Edits to a minibinder against an Mrr domain protein

The target is a type IV restriction endonuclease Mrr domain-containing protein from Candidatus Woesearchaeota, possibly a single domain of it. Its site combines several helical segments with neighboring loops.

Target sequence: MGHHTPRRACSKKPCATVGSARKATSTMGQRFERYCAQLYRDAGYRGVRHNVLYTIDKMKVQIDLVYRVRLHERFAECKYRTSDEVGLDEVAKFASQLSLLSVPGKRAEMLTNSTYTLRAAAYAQQQGILLYDLEDLTRMEASRASLLTRLTNRVPDVQRLIRRA

Starting binder, 79 residues: MRRLSFSEFLRELRRLLAAALRYAKSPNAREFFRYFLKAVEALVERFFASLRGDEEAAERAYRRYRRYEKAMFDARFLQ

A model of the two together, with the target as the first chain:
């Protein structure tokens, strides 16, 4: 039924030869995170790292993307949504993670394949957190602004997602 | 609603076509193609609604465009 074979304490073959757990854990969210990482590399950002784990006083905080801009790092959280918007709770959770890391909101952004609620956008603006929605991501992908980004060392311009038209 | 000019329409269409070519080999190519066609249809509707000054129709077409563009985008992440 299950593993009827007793565990051999010194055997590493099950861990070394089988990557089934890793193969089974590649979710749509994880694929979206990898897409975002590659999008930033293609845009010319340097030092793009994915799934960076920080340990703070026995707490573990994982940031989806960390990358370098000029003299400091920026932090990004990727939110994959199938049918709904990114709400205030998600932005607040990310802001709390940034606080644990002593990272100001102005050094952070969120990325989504969806949109943000008005309350999420208002809170992010209050925190200084940049928000990129699907339209922003597709524009970044299409613009191929990698040279300009390198020369100016700028974060991609946030659309007027928080301003009403 | 801002008006969609012909040059902006062509730019968005080119962007959609480039995305379609980039992801044509996706394991979900059939679903990707379906939503690509719907996104193009919505973009065309937005363009013509803009030409006739029908702001409500242009806004509805833009919302459909975004929805279909998202579906097209998401198809890249399906198993």
């Amino acid at each position: 039924m299950g593993h009827h074979t007793p565990r051999r304490a010194c055997s590493k073959k099950p861990c070394a030869t089988v990557g089934s757990a890793r193969k089974a854990t590649s979710t749509m969210g994880q694929r979206f995170e990898r897409y975002c990482a590659q999008l930033y590399r293609d845009a010319g950002y340097r030092g793009v790292r994915h799934n960076v784990l920080y340990t703070i006083d026995k707490m573990k905080v994982q940031i989806d993307l960390v990358y370098r801009v000029r003299l400091h790092e920026r932090f990004a959280e990727c939110k994959y949504r199938t049918s709904d918007e990114v709400g205030l709770d998600e932005v607040a959770k990310f802001a709390s993670q940034l606080s644990l890391l002593s990272v100001p909101g102005k050094r952070a952004e969120m990325l989504t394949n969806s949109t943000y609620t008005l309350r999420a956008a208002a809170y992010a603006q209050q925190q200084g957190i940049l928000l990129y929605d699907l339209e922003d991501l597709t524009r970044m992908e299409a613009s191929r602004a990698s040279l300009l980004t390198r020369l100016t060392n700028r974060v991609p311009d946030v659309q007027r997602l928080i301003r009403r038209a | 609603m801002r008006r969609l000019s012909f040059s902006e329409f062509l730019r968005e269409l080119r962007r959609l076509l480039a995305a379609a070519l980039r992801y044509a080999k996706s394991p979900n190519a059939r679903e990707f193609f379906r939503y690509f066609l719907k996104a193009v249809e919505a973009l065309v509707e937005r363009f013509f609604a803009s030409l006739r000054g029908d702001e409500e129709a242009a806004e509805r077409a833009y919302r459909r465009y975004r929805r279909y563009e998202k579906a097209m985008f998401d198809a890249r992440f399906l198993q």

The target offers a largely hydrophobic patch (Met28, Phe32, Tyr35, Tyr80, Leu134), polar loops around Thr82 and Asn113, and a helical face running from Glu135 to Ala142. The binder meets them with helices 1 and 3. Each design is compared with its parent, the best design so far. All structures and outcomes reflect a prediction of the interface, not a laboratory measurement.

Design 1. Tyr23→Ser + Leu78→Tyr is expected to hurt greatly. In the parent, Tyr23 hydrogen-bonds to target Glu141, and Leu78 rests against target Met28. Serine may fall short, or tyrosine may fit poorly, but the design has no reliable placement to inspect.

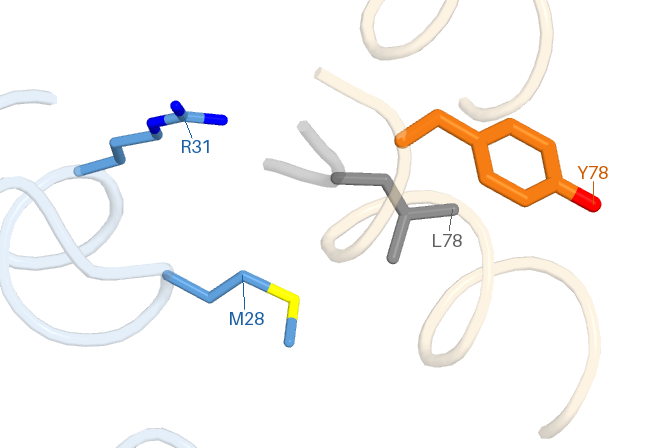
Leu78→Tyr overlaid on the parent's pose near target Met28 and Arg31, with the old side chain gray, the new one orange and target residues blue. In every panel, a dashed line is a polar contact in that particular model; the discussion ignores those that don't recur across predictions.

Design 2. Arg76→Met + Phe77→Val + Leu78→Met is expected to hurt. It removes the arginine that pairs with target Glu141 and the ring lying against target Met28, Arg31, Phe32, Tyr35 and Tyr80. Either loss could explain why its docking becomes uncertain.

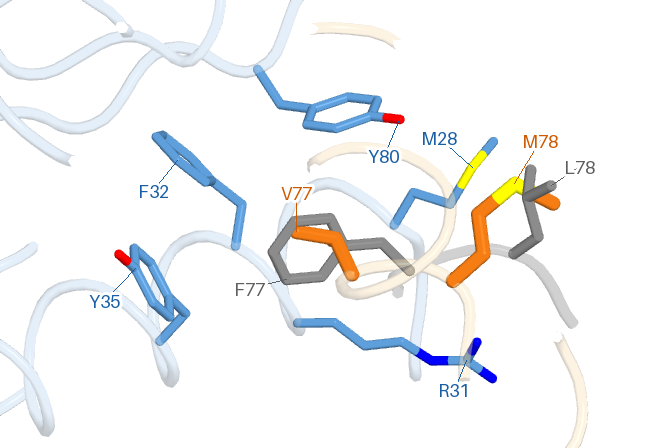
Phe77→Val + Leu78→Met on the parent's pose, with target Met28, Arg31, Phe32, Tyr35 and Tyr80.

Design 3. Phe73→Tyr alone is expected to hurt badly. The parent's ring, on helix 3, nestles among target Phe32, Tyr35, Asn113 and Leu134. With one added hydroxyl, no dependable pose emerges, suggesting a snug, mostly nonpolar pocket.

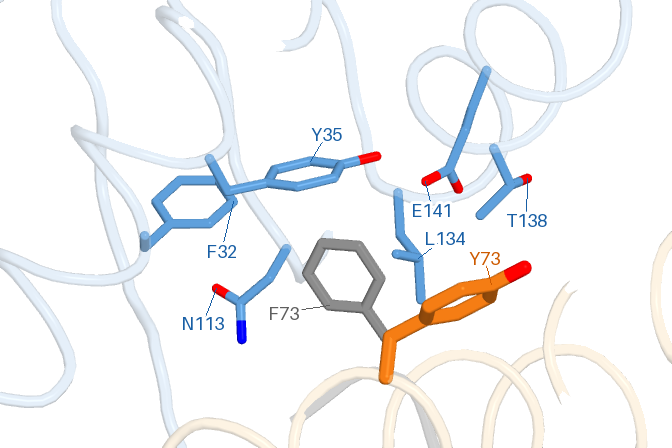
Phe73→Tyr on the parent's pose, among target Phe32, Tyr35, Asn113 and Leu134.

Design 4. Arg3→Ala + Phe6→Arg is expected to hurt. Neither N-terminal position touches the target consistently in the parent, and the new placement is uncertain. Contacts do not explain the result.

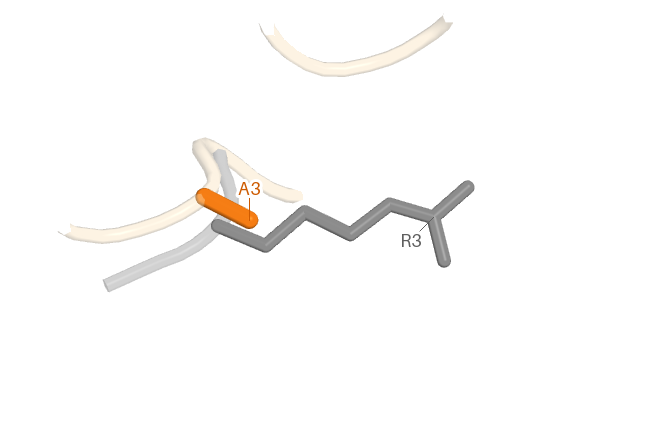
Arg3→Ala on the parent's pose, with no target residue nearby.

Design 5. Arg15→Leu + Lys70→Leu is expected to hurt severely. The parent's Arg15 hydrogen-bonds to target Thr138, and its Lys70 to the backbone of target Arg81 and Thr82. Leucine side chains cannot make these bonds, which may be why the binder finds no convincing position.

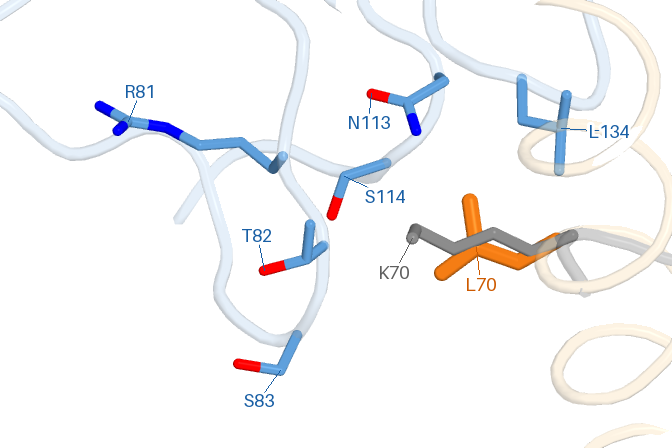
Lys70→Leu on the parent's pose, near target Arg81, Thr82 and Asn113.

Design 6. Glu69→Tyr + Lys70→Ser is expected to hurt greatly. The binder gives up the glutamate that hydrogen-bonds to target Thr138, and serine is probably too short to reach the target loop as lysine does. The new contacts cannot be assigned reliably.

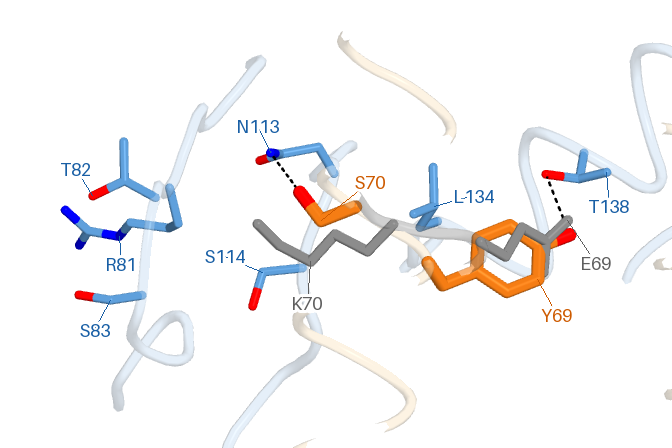
Glu69→Tyr + Lys70→Ser, with target Arg81, Thr82, Leu134 and Thr138.

Design 7. Arg15→His + Glu69→His is expected to help, and this design becomes the parent. Binder position 15 loses its hydrogen bond to target Thr138 but adds packing against target Arg139. His69 keeps a bond to that threonine while lying against it and target Leu134. Added packing or less repulsion near target Arg139 may contribute.

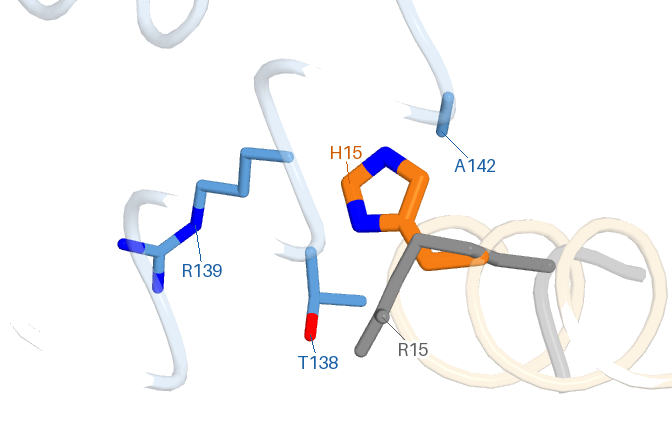
Arg15→His beside target Thr138, Arg139 and Ala142.

Design 8. Gln79→Pro is expected to help and is carried forward. The binder's last residue grazes target Thr25 and Arg31 before the edit, and only Arg31 afterward. These contacts explain little, though proline may steady the tail.

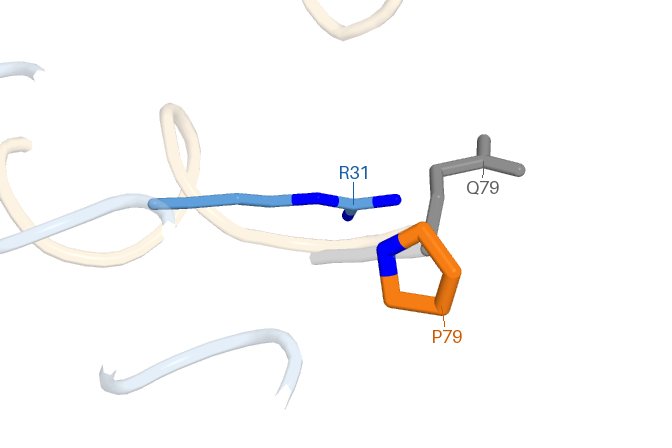
Gln79→Pro beside target Arg31.

Design 9. Glu12→Leu + Leu78→Gln is expected to help, so both edits pass to the next parent. Binder position 12 loses its salt bridge to target Arg139. Position 78 trades a backbone hydrogen bond to target Arg31 for glancing contact with it and Met28, while binder Pro79 settles against that arginine. The tail may sit better, but the contacts give no clear reason.

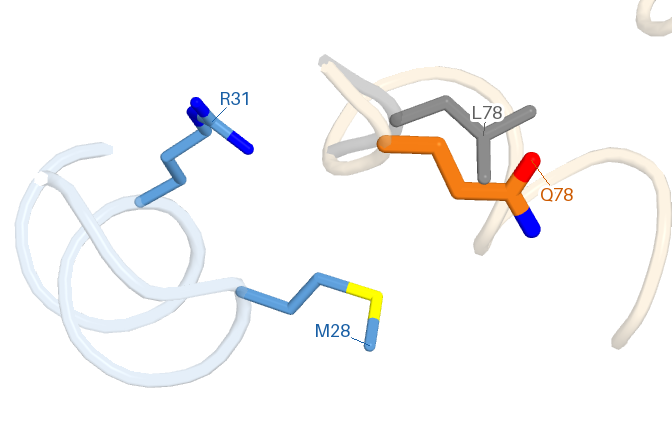
Leu78→Gln near target Met28 and Arg31.

Design 10. Phe77→Glu is expected to hurt severely. A carboxylate replaces the ring that covers target Met28, Phe32, Tyr35 and Tyr80, and the binder can no longer be placed with confidence. Lost aromatic packing and the cost of burying a charge are likely causes.

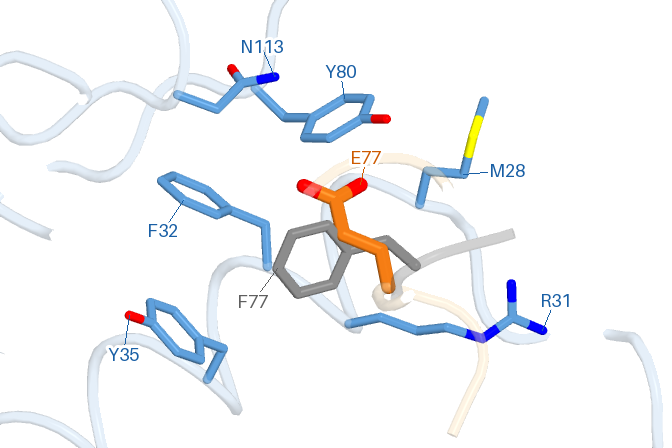
Phe77→Glu on the parent's pose, with target Met28, Arg31, Phe32, Tyr35 and Tyr80.

Design 11. Val40→Ala + Tyr65→Met is expected to hurt badly. Binder position 40, on helix 2, has no lasting target contact either way, and position 65 loses a faint touch on target Glu135. The pose shifts, separating binder His15 from target Arg139 and breaking the bond from binder His69 to target Thr138. Altered packing within the binder could be responsible.

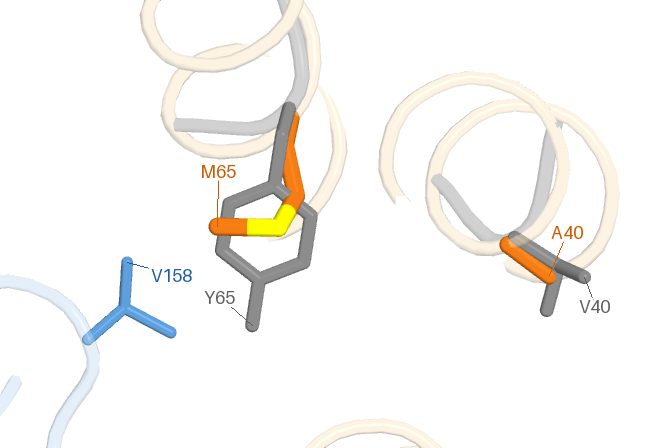
Val40→Ala + Tyr65→Met, with the parent overlaid on the new pose and target Val158 drawn.

Design 12. Leu12→Lys + His15→Asp + Phe32→Met is expected to help, giving a new parent. Lys12 forms a salt bridge with target Glu135. Asp15 leaves target Thr138 but stays against Arg139 and Ala142, where a negative charge plausibly suits the arginine. Binder position 32 remains off the interface. Elsewhere, binder Ala18 and Tyr23 gain packing on target Ala142 and Glu141, respectively, and binder Tyr65 hydrogen-bonds to target Glu135. No single edit can be credited.

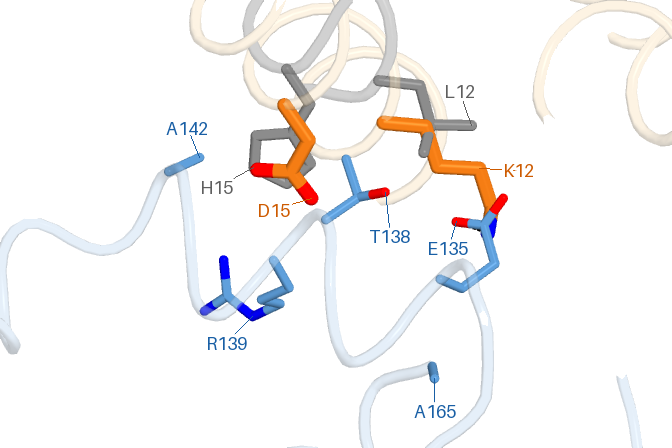
Leu12→Lys + His15→Asp, with target Glu135, Thr138, Arg139 and Ala142.

Design 13. Leu37→Ala is expected to make little difference and is not kept. Neither side chain at this helix 2 position engages the target steadily. Binder Tyr23 loses its packing against target Glu141, apparently at little cost.

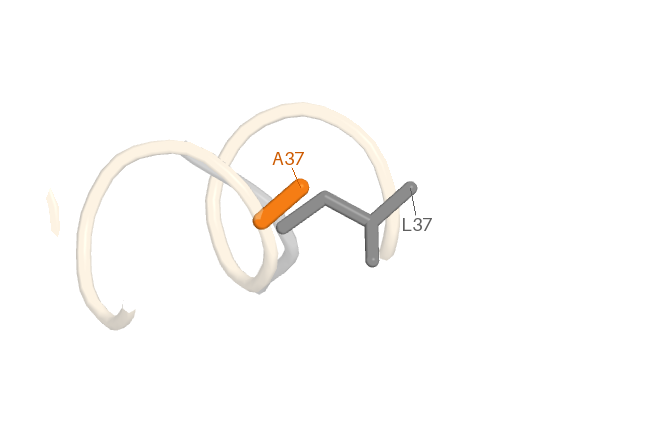
Leu37→Ala, with no target residue nearby.

Design 14. Lys12→Asn + His69→Leu + Asp74→Ile is expected to hurt greatly. Asn12 swaps the salt bridge with target Glu135 for a hydrogen bond to Arg139, and Leu69 lacks histidine's bonds to target Glu135 and Thr138. Ile74 touches target Thr82 instead of Tyr80 and Asn113. Binder Lys70 also shifts a bond from the backbone of target Arg81 to Asp84. The new contacts apparently cannot replace the original polar network.

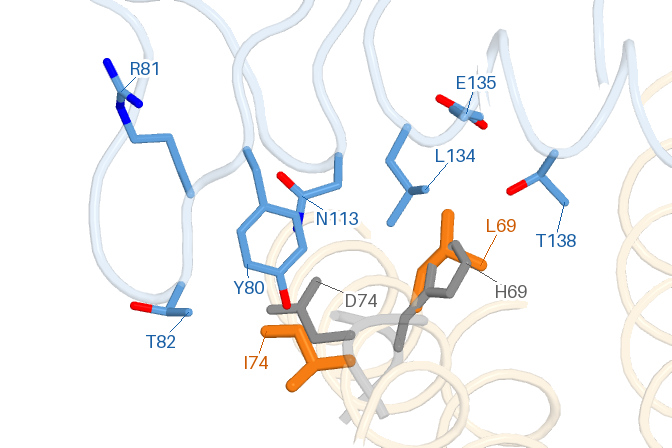
His69→Leu + Asp74→Ile, with target Tyr80, Thr82, Asn113, Glu135 and Thr138.

Design 15. His69→Leu + Phe73→Tyr + Asp74→Arg is expected to hurt severely. Leu69 retains contact only with target Leu134. Tyr73 leaves target Phe32, Asn113 and Leu134 for Leu137 and the Thr138 backbone, while Arg74 touches target Met28 rather than Tyr80 and Asn113. Binder Lys70 loses its bonds to the target backbone. As in design 3, the pocket seems to disfavor tyrosine, though all three edits may contribute.

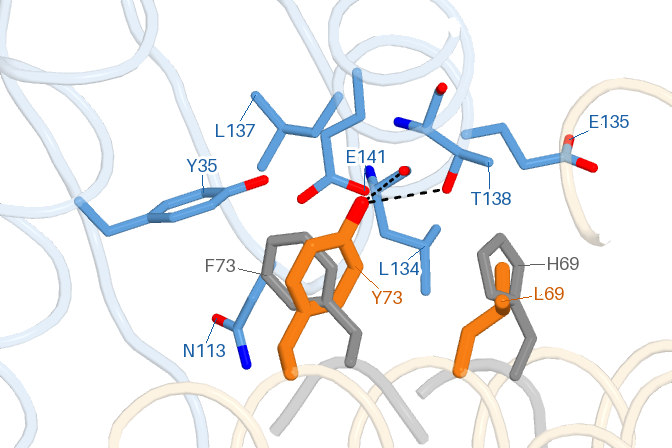
His69→Leu + Phe73→Tyr, with target Tyr35, Leu134, Leu137 and Thr138.

Design 12 is the best overall, carrying the edits of designs 7, 8, 9 and 12, with the later ones superseding those at positions 12 and 15. Its interface is confidently modelled and predicted to be far better than the starting one.

Final binder: MRRLSFSEFLRKLRDLLAAALRYAKSPNAREMFRYFLKAVEALVERFFASLRGDEEAAERAYRRYRRYHKAMFDARFQP

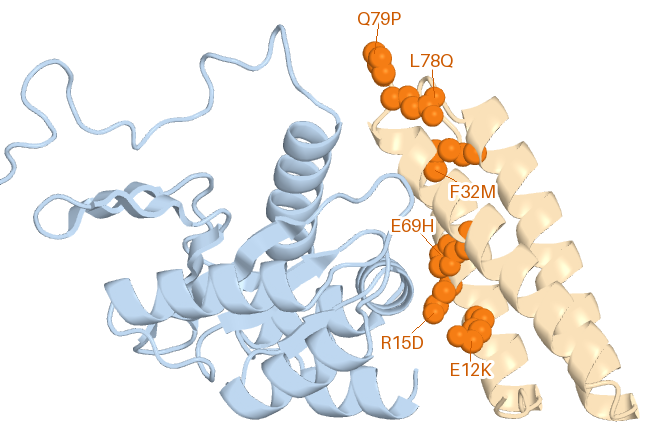
The final complex, with the target pale blue, the binder pale orange and side chains that differ from the start as orange spheres.

Against this target, the predictions favor phenylalanines at binder positions 73 and 77 on the hydrophobic patch, both supported by single edits. Evidence from combined edits favors polar residues around them: Lys70 for the target's loop backbone, Asp74 for target Asn113, His69 for target Glu135 and Thr138, and Tyr23 and Arg76 for target Glu141. The preferred binder also presents Lys12 and Tyr65 to target Glu135, sets Asp15 beside target Arg139, and ends in proline. The predictions argue against a hydroxyl on ring 73, an acid at 77, and aliphatic replacements for the hydrogen-bonding residues of helix 3. Even edits away from the interface can be costly.